The target is a PIN domain-containing protein from Streptomyces, and the sequence used here may represent a single domain of it.

Target sequence: MIGGYVLDAGAIRQLVQGRPAMVARVVVSVERIQILLVPTTALAAGLVGGDISPRRRGQADDALAAPVFDFHDLDRPTAPAVLELATMAGVDLATAHAAHLALRRPGRPVLTAHPAEPHKVHPGIETVELP

The binding site consists mainly of two helical segments and their adjoining loops. The binder is a 116-residue nanobody (VHH).

Starting binder sequence: QVQLVESGGGLVRTGGSLRLSCAASGSTSSVWFHKWYRQAPGLQREWIATIWLDGTTEYASSVEGRFTGSRENEETVYLYLNNLEPEDTAVYYCEVLASRGIKTYWGQGTQVTVSS

Backbone model:
Amino acid sequence: MIGGYVLDAGAIRQLVQGRPAMVARVVVSVERIQILLVPTTALAAGLVGGDISPRRRGQADDALAAPVFDFHDLDRPTAPAVLELATMAGVDLATAHAAHLALRRPGRPVLTAHPAEPHKVHPGIETVELP
Amino acid sequence: QVQLVESGGGLVRTGGSLRLSCAASGSTSSVWFHKWYRQAPGLQREWIATIWLDGTTEYASSVEGRFTGSRENEETVYLYLNNLEPEDTAVYYCEVLASRGIKTYWGQGTQVTVSS
Repeated sequence: MIGGYVLDAGAIRQLVQGRPAMVARVVVSVERIQILLVPTTALAAGLVGGDISPRRRGQADDALAAPVFDFHDLDRPTAPAVLELATMAGVDLATAHAAHLALRRPGRPVLTAHPAEPHKVHPGIETVELP
Repeated sequence: QVQLVESGGGLVRTGGSLRLSCAASGSTSSVWFHKWYRQAPGLQREWIATIWLDGTTEYASSVEGRFTGSRENEETVYLYLNNLEPEDTAVYYCEVLASRGIKTYWGQGTQVTVSS
């Protein structure tokens, strides 16, 4: 069983900030060839927040070009299902998108600072908590 | 692509102090941490400190309280070595993690010698 993680917007934000736990997770994932699934809604939401300097954004962009990151768009076939999850669970679109990816990929947890959020979508979603 | 310049080593007496520096160049947008290691003759290389991009610092128990790391900017860090003892004699190495390629780079090291 080859594992990996689905990243939520908070995980992307921590990557941009260079937070130790998130950086360490990326390093381990490269070493173990554990693919990091990135919902592009989480990418956008994570990059919008806060005071992100152009230098930090550039560092994140450099890292995100690595093949360990596998980007998943909110395309036309997927968008209605993700919107429904967001509406029914009362979570933001990026959280719903991450949950949608995780539900279709058993054994691949959502890497998140806020495990309660994907659990609002489905309590069976496996999470790994970032500090 | 990434070049490390370590400096600040030298000869000091027991109880003395030194400031080591590690400057990464050639990847001005791409360093996530600086780590310090040391290697005494005949011993294995020992991790002693990590200085993360977000300002977080971590130390090995053998040096905590005596050594202090600080970040000057995203490329350059210092390691302040205080209350030095002869057992601190070693070559001190800097390692950086570059975000581009998610790859580590090592410096050539700087010698610290602590005499009685």

Residues are numbered sequentially along each chain, without an antibody numbering scheme. All structures and binding outcomes described here are computed predictions, and none is measured. Each variant is made from and compared with the template, meaning the best design so far, which is initially the starting binder.

## Variant 1: L53→R

Binder L53, in CDR2, rests against target R56. L53→R is predicted to render the binder far less potent at binding the target. The variant has no reliably modelled pose, but repulsion between the new arginine and target R56 is a plausible cause.

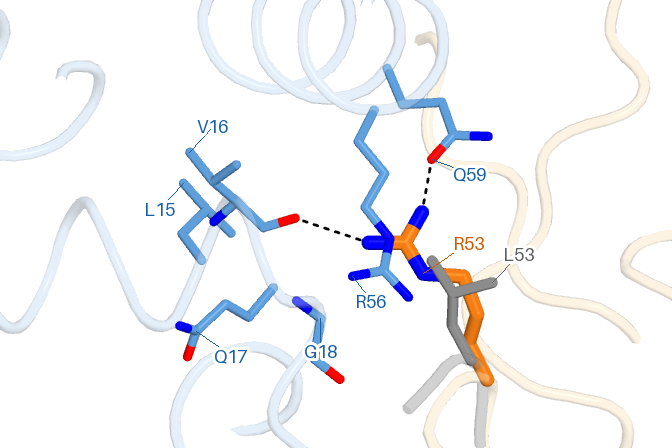
L53→R is shown with the old side chain in gray, the new one in orange and target residues, including R56 and Q59, in blue. Each close-up shows one of several predicted models, with close polar atoms joined by dashes; a bond that most other predictions lack is treated as absent in the text.

## Variant 2: W52→I + L97→Q

Binder W52, in CDR2, contacts target P20 and V23, while binder L97, in CDR3, contacts target V27. In predicted binding, the W52→I + L97→Q variant is severely impaired. Its placement on the target is uncertain. Shrinking one hydrophobic side chain and making another polar probably leaves this nonpolar surface poorly covered, although the two effects cannot be separated.

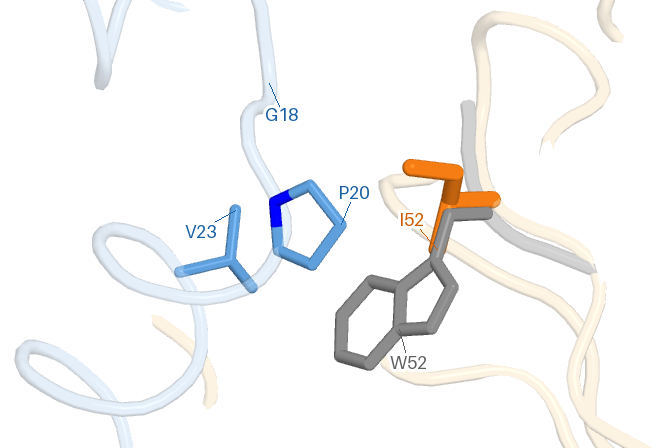
W52→I is shown near target G18, P20 and V23, with the variant superimposed on the template's pose.

## Variant 3: R100→N

Binder R100, in CDR3, forms a salt bridge with target D62. The R100→N change is predicted to hurt binding. No dependable complex emerges. The shorter, neutral asparagine may give up the D62 contact with nothing to compensate for it.

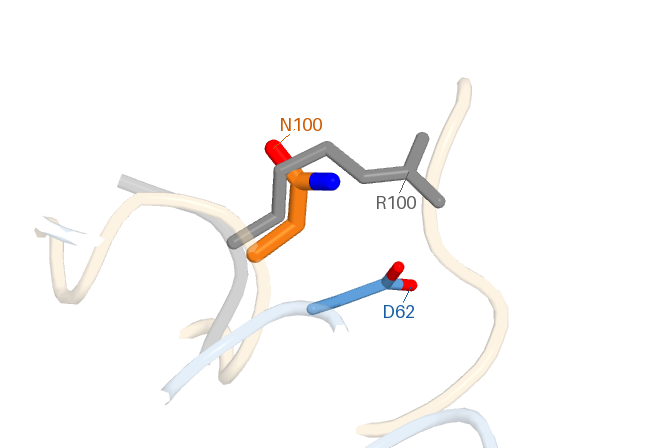
R100→N is shown beside target D62.

## Variant 4: I102→G

Binder I102, in CDR3, lies against target V26, V27, V30 and A66. The I102→G variant is predicted to be a much weaker binder than the template. Its pose is unresolved. Glycine has no side chain, so it presumably leaves this hydrophobic patch unfilled and may also loosen the loop.

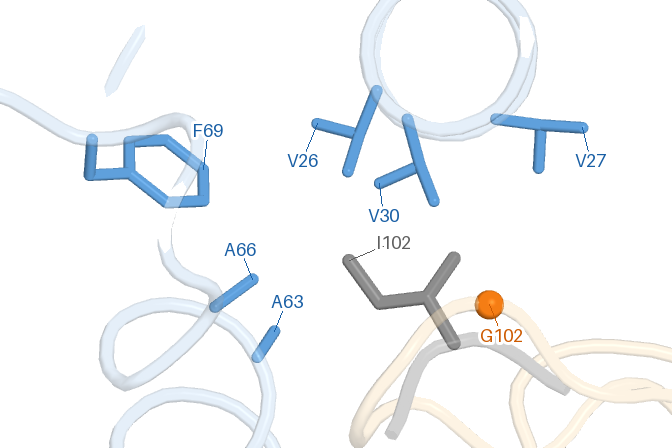
I102→G is shown with target V26, V27, V30 and A66.

## Variant 5: D54→E + L97→Q

Binder D54, in CDR2, touches target P20 and forms a salt bridge with target R19, and binder L97 touches target V27. D54→E + L97→Q is computed to make the binder less potent. The new contacts cannot be assigned with confidence. Because glutamate preserves the charge, the polar glutamine facing a valine is the likelier cause, but neither mutation is tested alone.

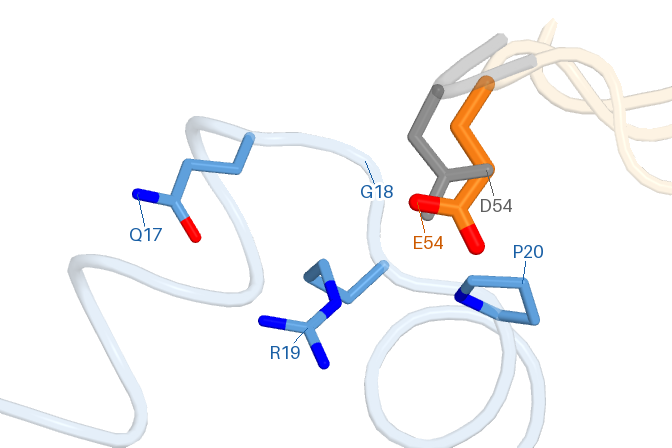
D54→E is shown with target Q17, G18, R19 and P20.

## Variant 6: I102→W

The template is still the starting binder, whose I102 contacts target V26, V27, V30 and A66. Predicted binding of the I102→W variant is greatly improved, and it becomes the template.

The tryptophan retains the contacts with target V26, V27 and V30, extends to L15, V23 and A63, and hydrogen-bonds to the A63 backbone. The indole probably suits this patch because it pairs a broad nonpolar face with an NH donor. In CDR1, binder V31 gains a backbone hydrogen bond to target Q59, and binder W32 gains contacts with target G18 and Q59.

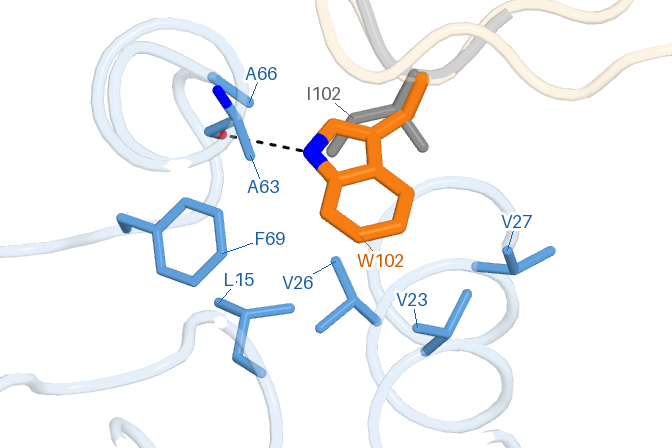
I102→W is shown among target L15, V23, V26, V27 and A63.

## Variant 7: L53→Y + S99→G

Binder L53 contacts target R56, and binder S99, in CDR3, contacts target Q59. The L53→Y + S99→G change is expected to hurt binding. The tyrosine lies against target G18 and Q59 and hydrogen-bonds to the latter, while the glycine only grazes target D62. CDR1 also rearranges: binder S30 and W32 pick up target D62, and binder V31 loses its bond to Q59. Either mutation could be responsible.

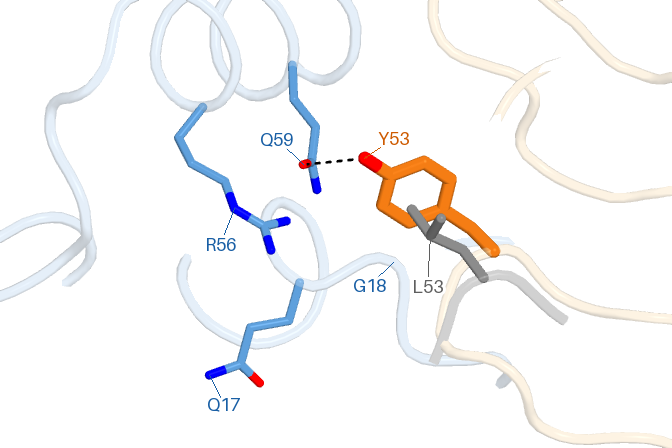
L53→Y is shown with target Q17, G18, R56 and Q59.

## Variant 8: S99→G

Here binder S99, which touches target Q59, is mutated alone. The S99→G variant is modelled as a weaker binder than the template. The glycine makes no persistent target contact. Binder S30 and W32 again engage target D62, while W32 loses target L15 and G18, and binder V31 loses its bond to Q59. A side chain at position 99 thus appears to help seat the binder, and its removal could be enough to explain the preceding result.

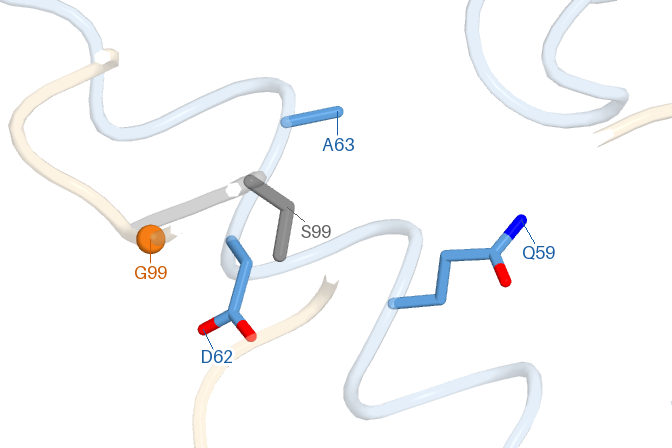
S99→G is shown with target Q59, D62 and A63.

## Variant 9: W102→R

Binder W102 covers the target's hydrophobic patch and bonds to its A63 backbone. W102→R renders the binder far less potent in the prediction. No credible pose is obtained. Arginine is also large and can donate hydrogen bonds, but burying its charge among leucine, valine and alanine side chains is probably costly.

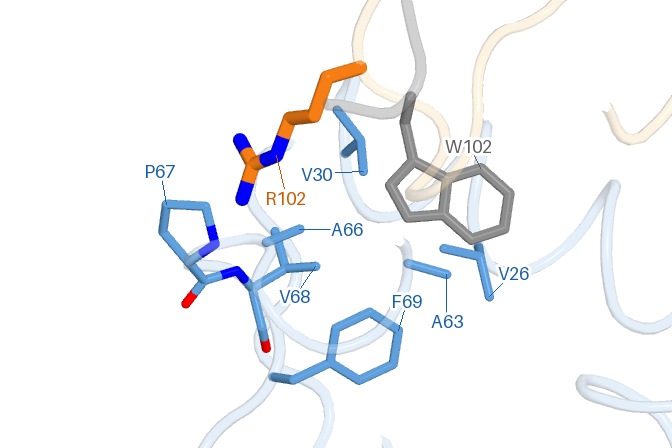
W102→R is shown near target V26, V30, A63 and A66, with the variant superimposed on the template's pose.

## Variant 10: S30→Q

Binder S30, in CDR1, touches target Q59. In computed binding, the S30→Q variant is essentially unchanged, and the template keeps serine. The glutamine hydrogen-bonds to Q59, and binder D54 and W102 gain contacts with target R19 and A66, respectively. These gains may be offset as binder V31 loses its bond to Q59 and binder W32 loses target L15 and Q59.

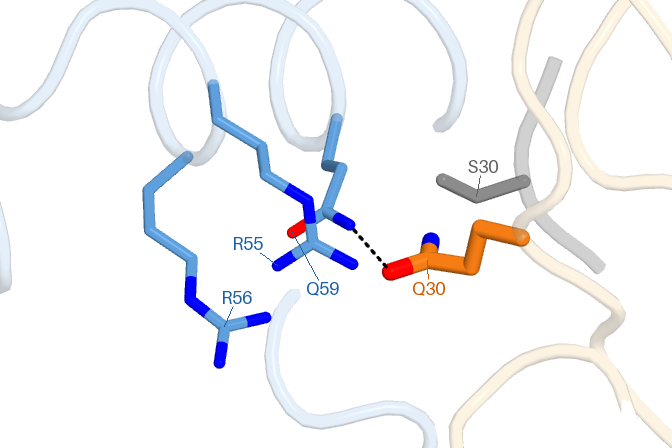
S30→Q is shown with target R55, R56 and Q59.

## Variant 11: S30→R + W102→F

Binder S30 contacts target Q59, and binder W102 spans target L15, V23, V26, V27, V30 and A63. The S30→R + W102→F change is predicted to hurt binding severely. Phenylalanine keeps only L15, V26 and A63 and cannot donate the hydrogen bond. The arginine bonds to the backbone of target V16 but brings a positive charge close to target R56. Both reduced coverage and repulsion may contribute.

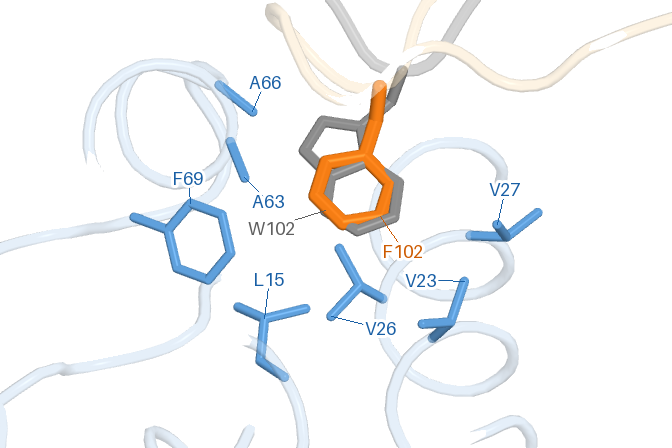
W102→F is shown among target L15, V23, V26, V27 and A63.

## Variant 12: D54→E + S99→V

In the current template, binder D54 contacts target P20 and binder S99 contacts target Q59. The D54→E + S99→V variant is a stronger predicted binder than the template, and both mutations are carried forward.

The longer glutamate lies along target G18, R19 and P20, and the valine contacts target Q59, D62 and A63. Binder S30 and framework residue E74 now hydrogen-bond to Q59 in place of binder V31. Broader packing at either mutated position could explain the gain. The result also adds to the suspicion that L97→Q is the harmful mutation in variant 5, although the templates differ.

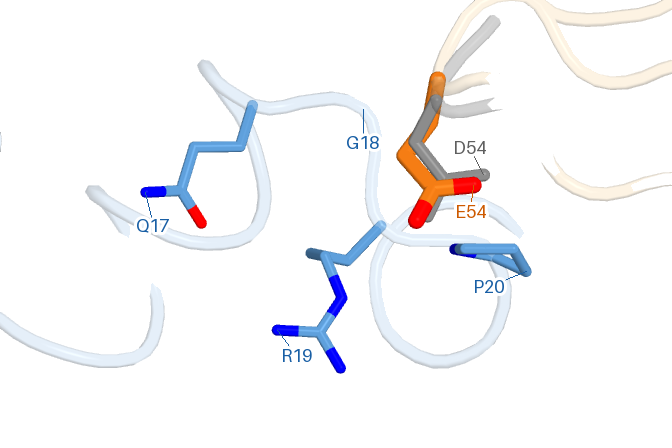
D54→E is shown alongside target Q17, G18, R19 and P20.

## Variant 13: T56→I + V99→L

Binder T56, in CDR2, makes only marginal contact with target P20, while binder V99 touches target Q59, D62 and A63. T56→I + V99→L is expected to render the binder much less potent. The isoleucine settles against P20, but the leucine retains only Q59. Binder E54 loses P20, and binder E74 no longer packs against target R55. Leucine may fit the helix surface less well than valine, or isoleucine may displace E54.

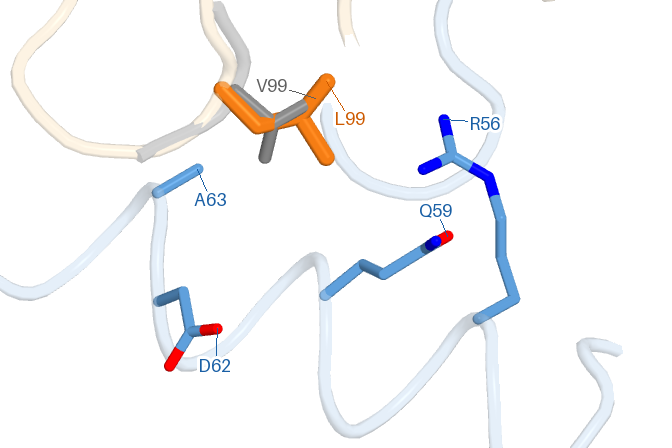
V99→L is shown with target R56, Q59, D62 and A63.

## Variant 14: S30→G + R100→S

Binder S30 hydrogen-bonds to target Q59, and binder R100 forms a salt bridge with target D62. Modelled binding of the S30→G + R100→S variant is improved, and it becomes the template.

The new serine holds D62 through a hydrogen bond, so the salt bridge is dispensable in this setting. The glycine scarcely reaches target R55, but binder T28 and S29 gain backbone hydrogen bonds to target R55 and Q59, respectively. Glycine may let the CDR1 backbone lie closer to the helix, although the gain cannot be assigned to one mutation.

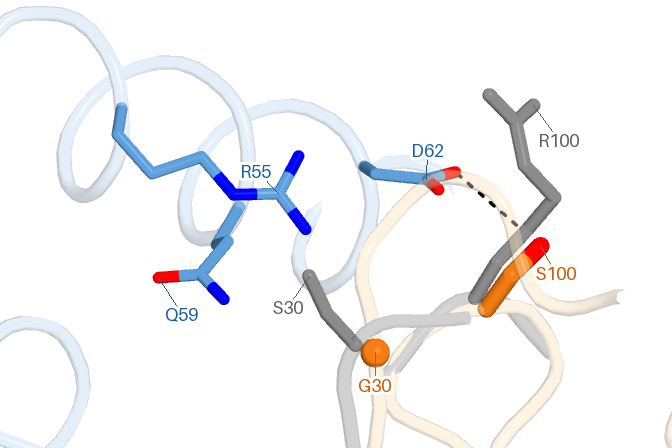
S30→G + R100→S is shown with target R55, Q59 and D62.

## Variant 15: G30→E

Binder G30 lightly brushes target R55. The G30→E change greatly hurts predicted binding. The glutamate forms a salt bridge with R55 and a hydrogen bond to target Q59, yet binder T28 and S29 lose their backbone bonds. The loop conformation available with glycine appears to be worth more than the new side-chain interactions.

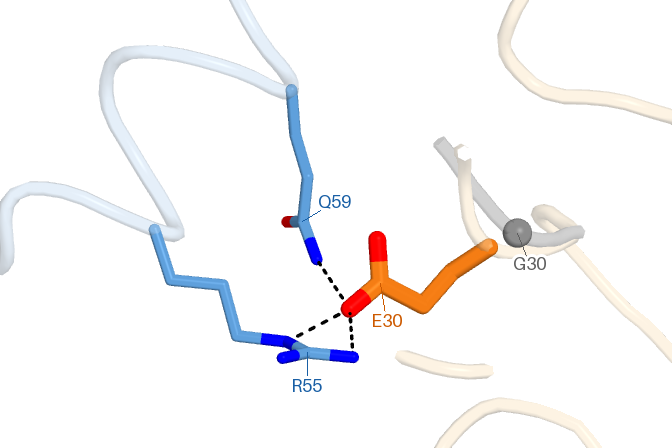
G30→E is shown with target R55 and Q59.

## Variant 16: G30→D

Binder G30, at the edge of contact with target R55, is replaced by a shorter acidic residue. The G30→D variant is computed to be a weaker binder than the template. The aspartate touches target Q59, and both it and binder E75 form salt bridges with R55. The backbone bonds of binder T28 and S29 again disappear, suggesting the same cause. The contacts do not explain why the penalty is smaller than with glutamate.

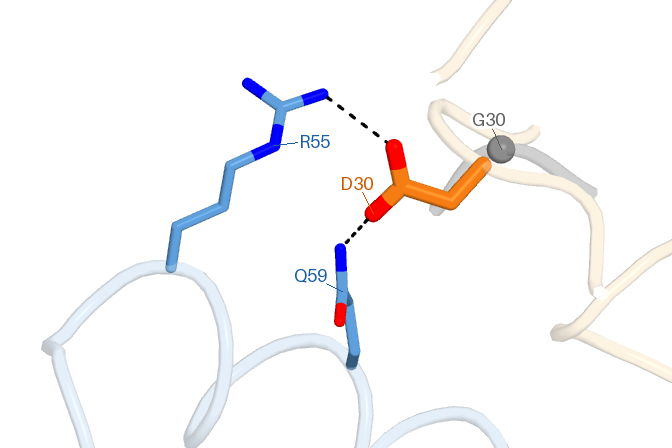
G30→D is shown beside target R55 and Q59.

## Variant 17: S29→Q + G30→W

Binder S29 hydrogen-bonds to target D62 and, through its backbone, to target Q59, while binder G30 grazes target R55. S29→Q + G30→W is predicted to render the binder less potent. The tryptophan rests on target R56 and Q59 and bonds to Q59, but the glutamine finds no lasting contact. Binder T28 and S100 also lose their hydrogen bonds to the target. One or both larger side chains probably disrupt the close fit of CDR1.

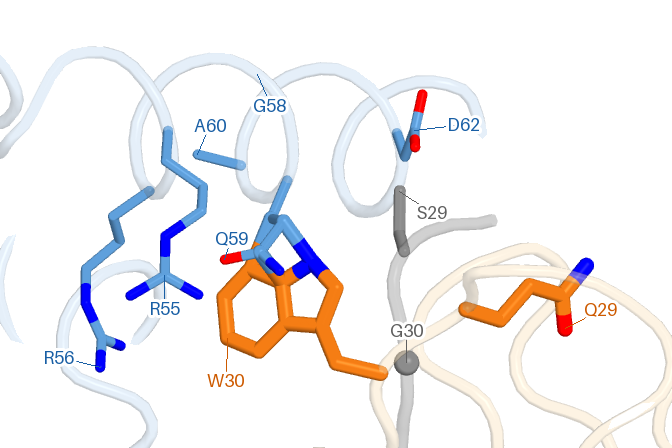
S29→Q + G30→W is shown with target R55, R56, Q59 and D62.

## Final design and target preferences

The best design overall is variant 14, which carries S30→G + D54→E + S99→V + R100→S + I102→W. It is predicted to bind far better than the starting binder, and its interface is modelled with confidence.

Final binder sequence: QVQLVESGGGLVRTGGSLRLSCAASGSTSGVWFHKWYRQAPGLQREWIATIWLEGTTEYASSVEGRFTGSRENEETVYLYLNNLEPEDTAVYYCEVLAVSGWKTYWGQGTQVTVSS

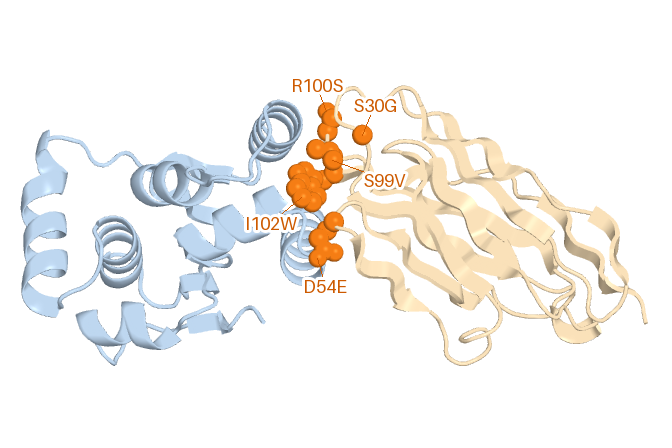
The final complex is shown with the target in pale blue, the binder in pale orange and side chains that differ from the start as orange spheres.

The predictions most clearly favor tryptophan at binder position 102, where it covers target L15, V23, V26, V27, V30 and A63 and bonds to the A63 backbone. Binder W32, W52 and L97 complete the hydrophobic face, although W32 is never varied and the other two change only in pairs.

Along the target's polar R55–D62 stretch, the predictions favor compact residues and backbone hydrogen bonds. These come from binder T28, S29, G30, V99 and S100, supported by a salt bridge from binder E74 to target R55. Binder E54 supplies an acidic partner for target R19. The support for E54, V99 and S100 comes only from paired mutations.

The predictions disfavor glycine or arginine at binder position 102, arginine at 53, glycine at 99 and asparagine at 100, as well as both combinations containing glutamine at 97. They also disfavor replacing binder G30 with an acidic residue, which gains a salt bridge but loses the neighboring backbone hydrogen bonds.